Minibinder variants against 50S ribosomal protein L7ae

The target was 50S ribosomal protein L7ae from Bacillota.

Target sequence: MERSKTESYLGFARRAGKLTLGINGTAASKKVFLLVADEGASENSKKEIQKLRARFSCPLVWVEGLGGMVGKEGCRLAAVRDRGLAAAIGREHPEALQEEERP

Starting binder sequence: MSERERREIREDIKANRTLAKLVTKKVKEILGKPNPTKEEIDEIEMLLLEMIGLLEGSKAPENAEKVRARLERLLRKVRAKKAQ

In silico complex, binder last:
Amino acid sequence: MERSKTESYLGFARRAGKLTLGINGTAASKKVFLLVADEGASENSKKEIQKLRARFSCPLVWVEGLGGMVGKEGCRLAAVRDRGLAAAIGREHPEALQEEERP
Amino acid sequence: MSERERREIREDIKANRTLAKLVTKKVKEILGKPNPTKEEIDEIEMLLLEMIGLLEGSKAPENAEKVRARLERLLRKVRAKKAQ
């Protein structure tokens, strides 16, 4: 079974201490270079995620099954706190070059 | 080459460097233990294999080749320890 490059990069970011999980943890973060959000997040969560994106002025990527990718069931948001890993993930998701409200 | 292309190469080198540092640190930590567990050895083997696999698509192939060679040397050490 093949793991996506995005999932691998997120796994490495988490192991490196460069991944913050959840909306509350992200809100407490100092620098965020990329937001990765679950497509199944509630409308209220999506609103909060967009506020965080605006605050950090960073790209936003929407993925299916984020919880499975990061090994935390129910996780709707992951904040990437490393510039290189954020760029690597962004390469896998060209839509992240500009904000789009799409699944 | 375009500015976009140059930026992508620079960011890929940064990603490779970040990943290589993380993997190398963990591998050396585990190998430095007098009695690492089978689970710990399996974990660092898998981390090395994952990182090596990611290097195949690198936008900076010369950098990726250098990083891969270093990680493969570590992988050989891990596999030798696993065989003991």
């Amino acid at each position: 079974m093949e793991r996506s490059k995005t999932e691998s990069y997120l796994g490495f970011a988490r192991r490196a201490g460069k991944l913050t999980l959840g909306i509350n943890g992200t809100a407490a973060s100092k620098k965020v270079f990329l937001l990765v959000a679950d497509e199944g997040a509630s409308e209220n969560s999506k609103k909060e995620i967009q506020k965080l994106r605006a605050r950090f002025s960073c790209p936003l990527v929407w993925v299916e099954g984020l919880g499975g990718m990061v090994g935390k069931e129910g996780c709707r948001l992951a904040a990437v706190r490393d510039r290189g890993l954020a760029a690597a993930i962004g390469r896998e998701h060209p839509e992240a070059l500009q904000e789009e409200e799409r699944p | 080459m375009s500015e976009r292309e140059r930026r992508e190469i620079r960011e890929d080198i940064k990603a490779n460097r970040t990943l290589a540092k993380l993997v190398t640190k963990k591998v050396k930590e585990i190998l430095g233990k007098p009695n690492p567990t089978k689970e710990e050895i399996d974990e660092i083997e898998m981390l090395l294999l994952e990182m090596i696999g990611l290097l195949e698509g690198s936008k900076a192939p010369e950098n990726a080749e250098k990083v891969r060679a270093r990680l493969e040397r570590l992988l050989r050490k891990v596999r030798a320890k696993k065989a003991q």

All structures and outcomes described here came from computational prediction, and none was measured in an experiment.

1. The first mutant changed binder Glu11 to Gln and Val23 to Tyr. Glu11 had grazed target Arg83 and Gly84, while Val23 had rested on target Phe12. Predicted binding was weaker than that of the starting design, which remained the template for further mutation. No reliable pose emerged, though tyrosine may have been too large beside Phe12.

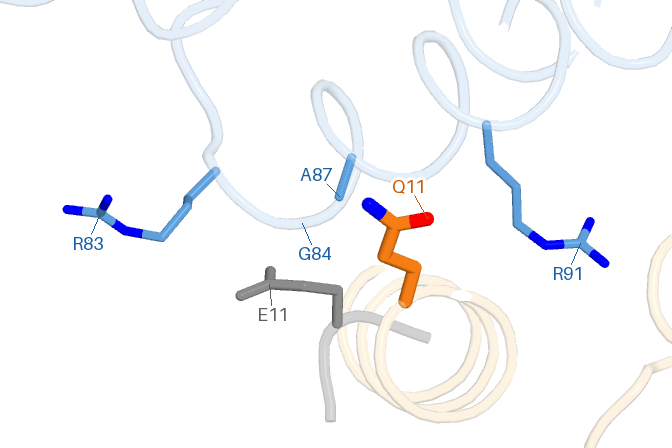
Glu11 to Gln near target Arg83, Gly84, Ala87 and Arg91, with the old side chain gray, the new one orange and target residues blue. These views use one predicted model apiece and draw its polar contacts as dashes; a bond that most other predictions lack is treated as absent in the text.

2. Lys21 to Arg and Val23 to Ala replaced a lysine without steady target contact and the valine on target Phe12. Computed affinity was far higher, and this mutant became the template. Arg21 formed a salt bridge with target Asp82, Ala23 only brushed Phe12, and binder Glu11, Thr18 and Leu22 gained contacts as others were lost. The new charge pair, the reduced bulk or both may have seated the first helix better.

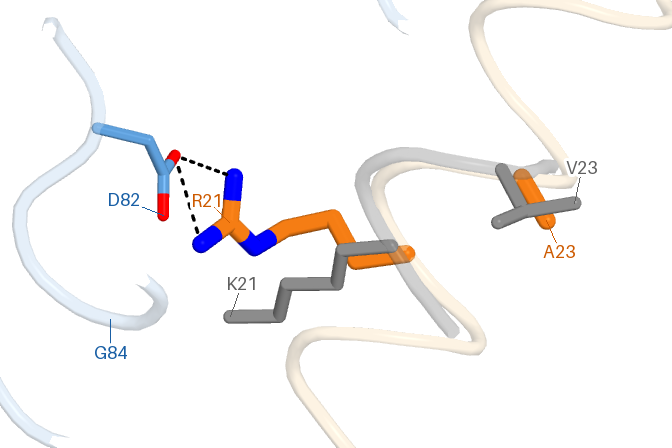
Val23 to Ala and Lys21 to Arg in superposed models, with target Asp82 and Gly84.

3. Leu47 to Val shortened a second-helix residue that lay against target Phe12, Arg15 and Ala16. There was reason to expect much weaker binding, and the template was kept. The mutant could not be placed with confidence. Valine probably lacked the reach for this patch, and it also suits helices less well.

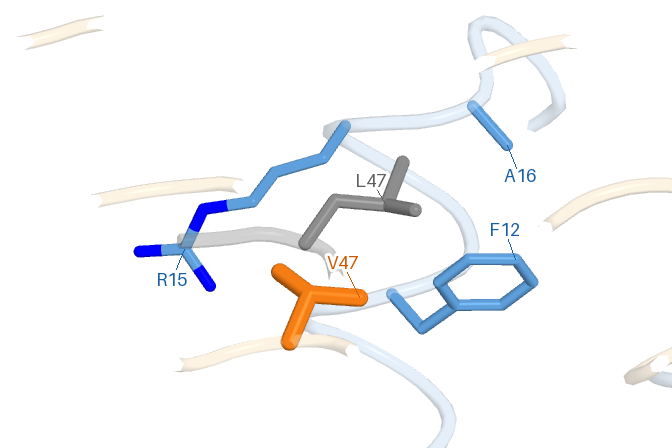
Leu47 to Val, with target Phe12, Arg15 and Ala16.

4. Asp12 to Pro came with Ala15 to Gln in the first helix. Asp12 had made a salt bridge with target Arg91, and Ala15 had lightly touched target Tyr9, Ala88 and Arg91. Modelled binding was far weaker than the template's, so both were dropped. The pose was uncertain; proline removed a charge and may have distorted the helix, but its effect was not isolated.

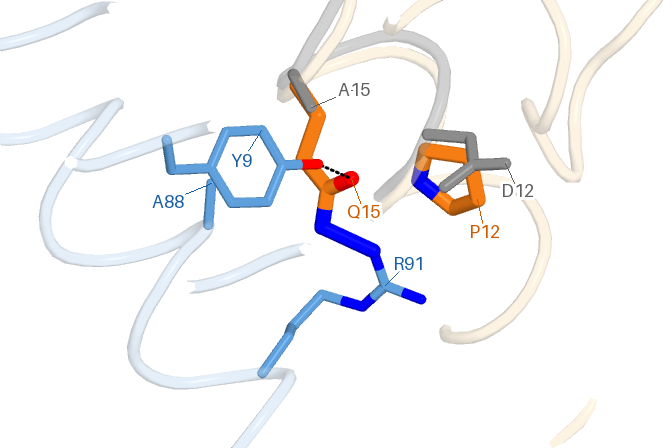
Ala15 to Gln and Asp12 to Pro, with target Tyr9, Ala88 and Arg91.

5. Glu8 to Phe altered a first-helix residue in marginal contact with target Arg91. Predicted affinity fell far below that of the template, which stayed. Phenylalanine touched Arg91 just as lightly, so the contacts did not explain the loss, although removing an acid near arginine may have mattered.

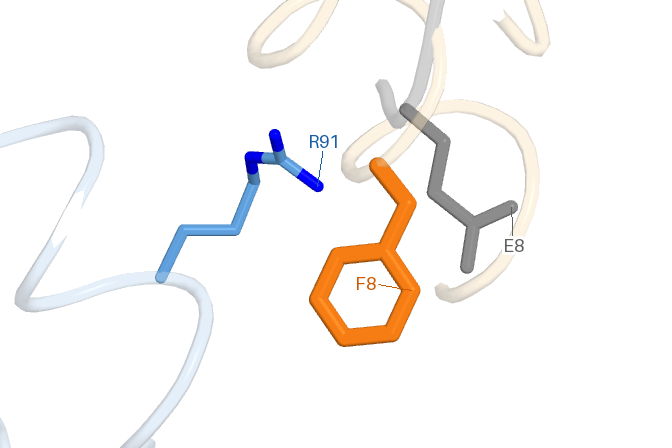
Glu8 to Phe, with target Arg91.

6. Leu19 to Tyr and Glu50 to Ala affected both helices. Leu19 had packed against target Tyr9 and Phe12, while Glu50 had touched target Gly11 and formed a salt bridge with target Arg15. The pair was expected to weaken binding greatly and was discarded. No dependable pose was found, leaving crowding by tyrosine and loss of the salt bridge as possible causes.

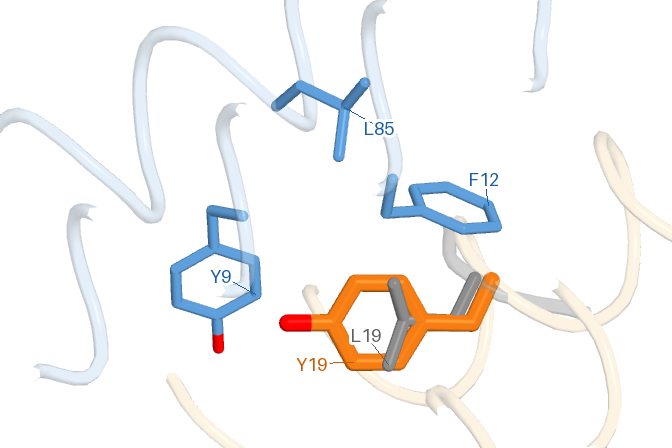
Leu19 to Tyr in superposed models, with target Tyr9, Phe12 and Leu85.

7. Thr18 to Phe enlarged a first-helix residue that sat on target Gly84 and Leu85. This mutant's predicted binding was stronger, and it became the template. The pose shifted, and the ring met target Phe12, Ala16, Lys18, Asp82 and Leu85. It probably helped by burying more surface between the target's helices and adjoining loops.

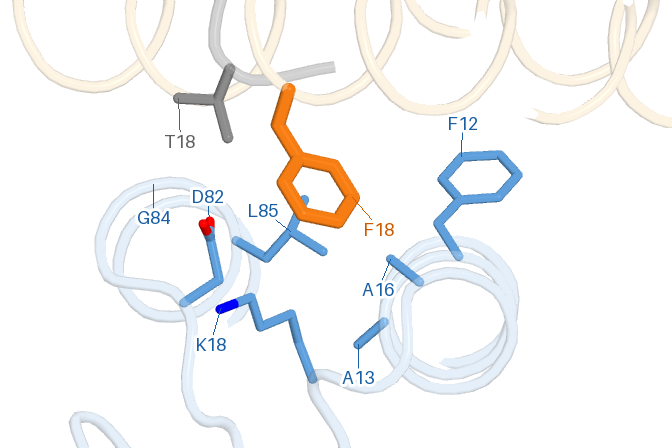
Thr18 to Phe, with target Phe12, Ala13, Ala16, Lys18, Asp82, Gly84 and Leu85.

8. Leu47 to Gln and Leu54 to Trp replaced second-helix leucines, the former on target Phe12 and Arg15, the latter on target Lys5, Tyr9 and Phe12. Computed affinity was far lower, and neither was retained. The model gave no trustworthy arrangement. A polar amide and a bulky indole could each have spoiled the packing around Phe12.

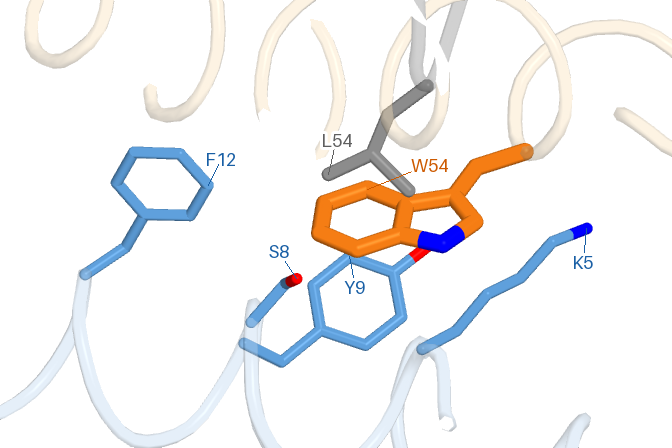
Leu54 to Trp, with target Lys5, Ser8, Tyr9 and Phe12.

9. Ala15 to Ile was paired with Met51 to Gly. Ala15 had skimmed target Gly84 and Ala88, and Met51, in the second helix, had leaned on target Phe12. There was reason to expect stronger binding, and both entered the template. In a shifted pose, Ile15 packed against target Tyr9 and Ala88, Gly51 scarcely reached Phe12, and binder Phe18 moved from Phe12 to Gly84. Better filling at one position or more room at the other could account for the gain.

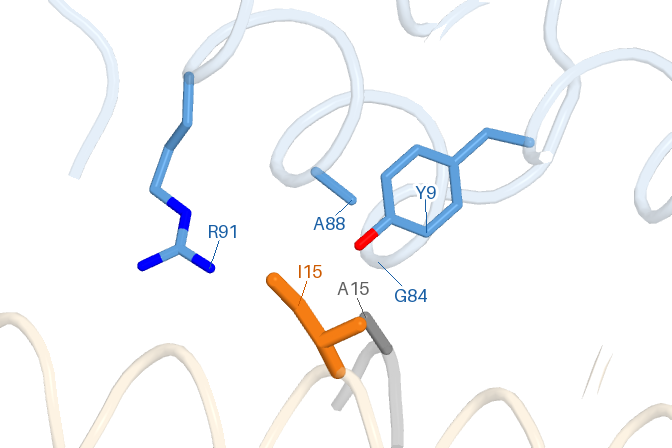
Ala15 to Ile, with target Tyr9, Gly84, Ala88 and Arg91.

10. Ile41 to Leu changed a second-helix residue with no lasting target contact. Modelled binding was on par with that of the template, which was retained. Leucine likewise stayed off the target, although binder Glu50 gained contact with target Ser8. A conservative exchange outside the interface presumably disturbed little.

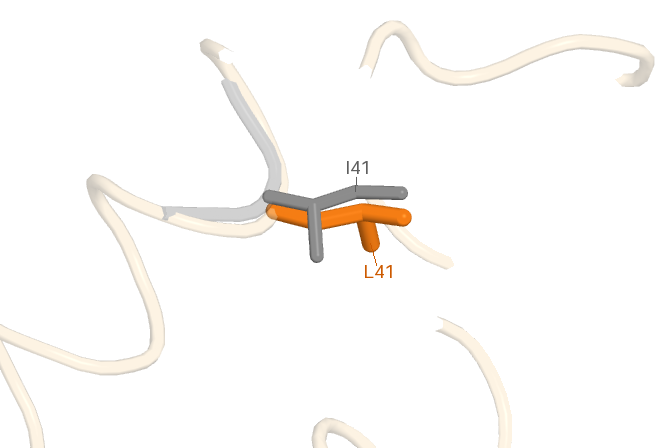
Ile41 to Leu, with no target residue near enough to be drawn.

11. Ala23 to Leu and Leu54 to Phe enlarged residues that both lay on target Phe12, with Leu54 also meeting target Ser8 and Tyr9. Predicted affinity was far lower, and the template stood. No pose was well supported, perhaps because added bulk on both helices left Phe12 too little room.

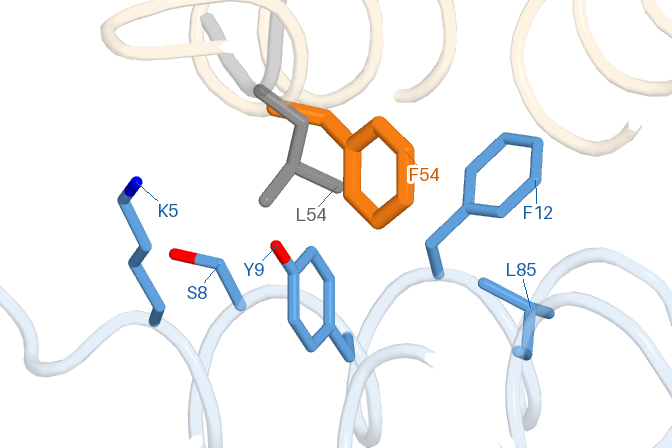
Leu54 to Phe, with target Lys5, Ser8, Tyr9, Phe12 and Leu85.

12. Leu54 to Phe was then made alone, at the same contact with target Ser8, Tyr9 and Phe12. It was expected to make binding much weaker and was not kept. The ring retained those partners, while binder Glu50 lost target Gly11. So small a contact change hardly explained the drop, but a flat ring may fit less well than leucine. The survival of a pose here suggested that Leu23 had added to the previous mutant's disruption.

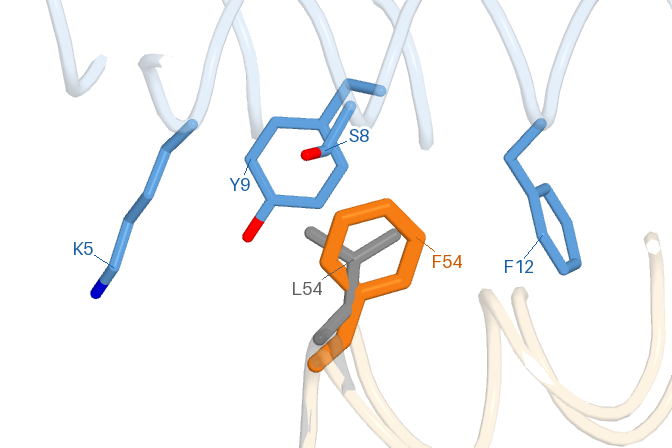
Leu54 to Phe, with target Lys5, Ser8, Tyr9 and Phe12.

13. Ile15 to Glu and Phe18 to Thr replaced the isoleucine on target Tyr9 and Ala88 and the ring that by then rested only on target Gly84. Predicted binding was stronger than the template's, and this mutant took its place. Glu15 kept the isoleucine's partners, adding a hydrogen bond to Tyr9 and a salt bridge to target Arg91. Thr18 lay on target Gly84 and Leu85, and binder Arg21 regained its bridge to target Asp82. The polar contacts plausibly helped, and the ring may have become dispensable after the earlier shift, but the mutations were not separated.

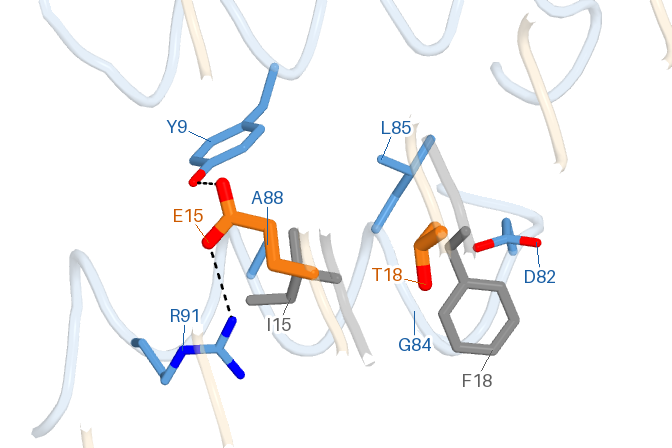
Ile15 to Glu and Phe18 to Thr, with target Tyr9, Asp82, Gly84, Leu85, Ala88 and Arg91.

14. Glu43 to Thr accompanied Leu54 to Tyr in the second helix. Glu43 had formed a salt bridge with target Arg15, and Leu54 had contacted target Lys5, Ser8, Tyr9 and Phe12. Computed affinity was lower, so the template was unchanged. Thr43 touched Arg15 without pairing its charge. Tyr54 hydrogen-bonded to the Ser8 backbone but lost Lys5, and binder Ala23 and Glu50 came off Phe12. The new bond apparently did not repay these losses.

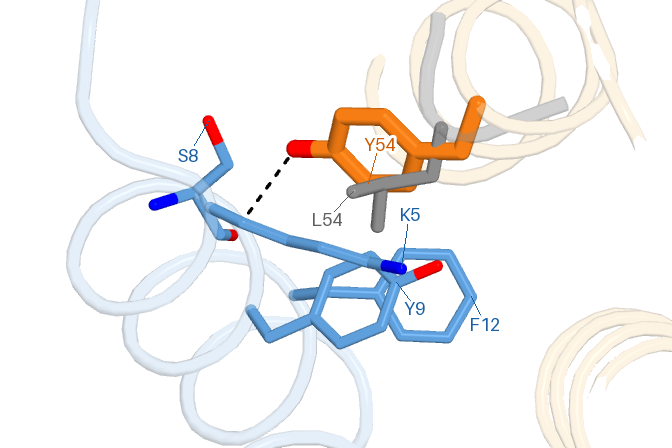
Leu54 to Tyr, with target Lys5, Ser8, Tyr9 and Phe12.

15. Leu22 to His and Leu54 to Gln put a polar group on each helix. Leu22 had lain among target Phe12, Lys18, Asp82 and Leu85, and Leu54 against target Lys5, Ser8, Tyr9 and Phe12. There was reason to expect far weaker binding, and both were set aside. The binder moved elsewhere on the target: His22 met target Ala27 and Ala28 and hydrogen-bonded to Arg55, while Gln54 met target Ser29, Lys30 and Arg81. The leucines had probably helped anchor it around Phe12.

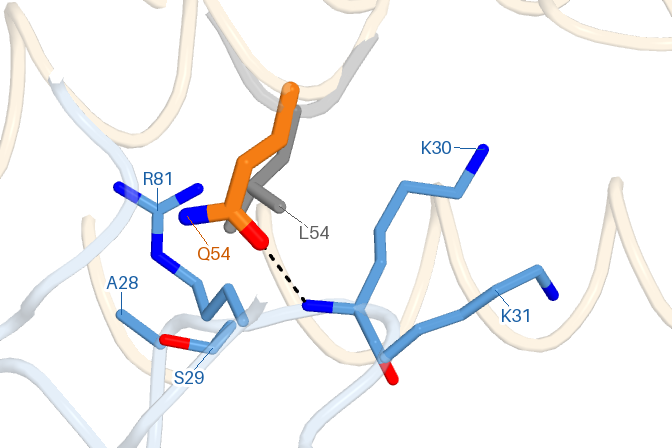
Leu54 to Gln in superposed models, with target Ala28, Ser29, Lys30, Lys31 and Arg81.

16. Glu11 to Asp shortened a first-helix acid that formed a salt bridge with target Arg91. Modelled binding roughly matched that of the template, which stayed. Asp11 still touched Arg91 but lost the bridge, and binder Ala23 left target Phe12. The bridge may have been dispensable because binder Glu15 also paired with Arg91.

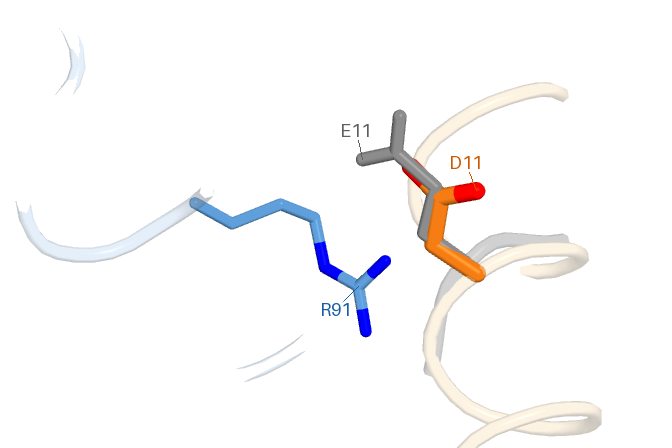
Glu11 to Asp, with target Arg91.

17. Leu22 to Glu placed an acid where leucine had contacted target Phe12, Lys18, Asp82 and Leu85. Predicted affinity was far lower, and leucine was kept. No convincing pose resulted. Burying a carboxylate beside nonpolar side chains and Asp82 probably cost more than Lys18 could offset.

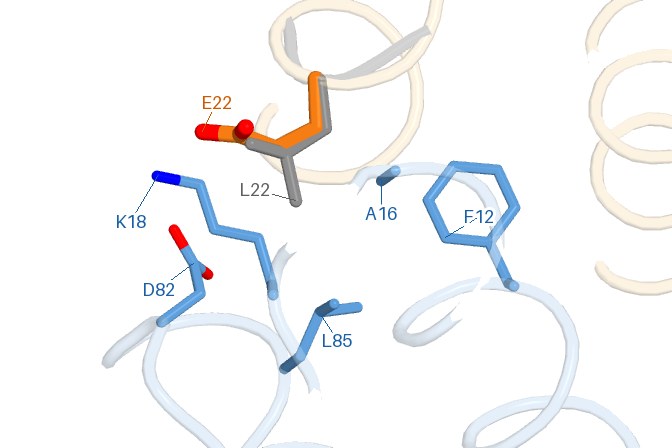
Leu22 to Glu in superposed models, with target Phe12, Ala16, Lys18, Asp82 and Leu85.

18. Glu15 to Tyr replaced the acid that bonded to target Tyr9 and Arg91 and touched target Ala88. Binding was expected to be neither stronger nor weaker, and the template was retained. Tyrosine packed against target Ala87, Ala88 and Arg91 and hydrogen-bonded to the Ala87 backbone, while binder Glu8 gained a backbone hydrogen bond with Arg91. These contacts seemed to compensate for those lost.

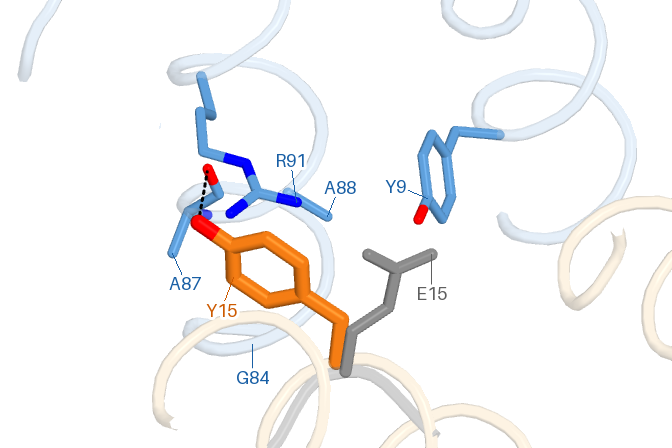
Glu15 to Tyr, with target Tyr9, Gly84, Ala87, Ala88 and Arg91.

The best design overall was mutant 13, which had a confidently modelled interface and was predicted to bind far more strongly than the start. Its net mutations were Ala15 to Glu, Lys21 to Arg, Val23 to Ala and Met51 to Gly.

Final binder sequence: MSERERREIREDIKENRTLARLATKKVKEILGKPNPTKEEIDEIEMLLLEGIGLLEGSKAPENAEKVRARLERLLRKVRAKKAQ

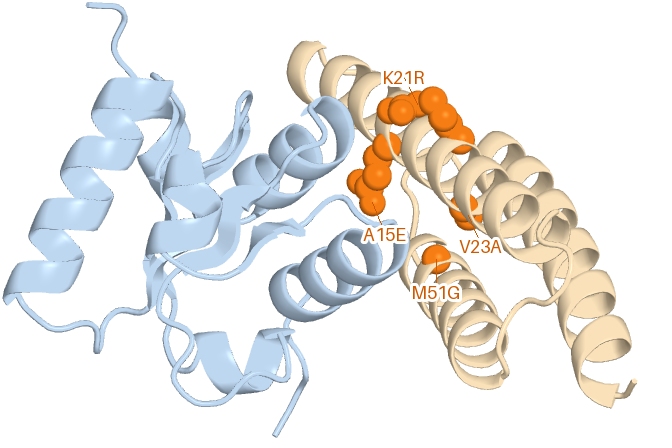
The whole final complex, with the target pale blue, the binder pale orange and side chains that differ from the start as orange spheres.

The predictions favored a binder that surrounded target Phe12 with leucines at positions 19, 22, 47 and 54. Single mutations supported this at the last three, whereas Leu19 was changed only in a pair. Small residues at neighboring binder positions 23 and 51 accompanied gains, though neither was tested alone. Around this core, the favored design paired charges: binder Arg21 with target Asp82, binder Glu43 and Glu50 with target Arg15, and binder Glu11 and Glu15 with target Arg91. Position 11 also accepted aspartate and position 15 tyrosine, while the choice of threonine or phenylalanine at 18 appeared to depend on the pose. The predictions argued against aromatic, polar or shorter replacements for the core leucines, bulk at 23 and phenylalanine at 8, and less directly against proline at 12 or removing the acids that faced target Arg15.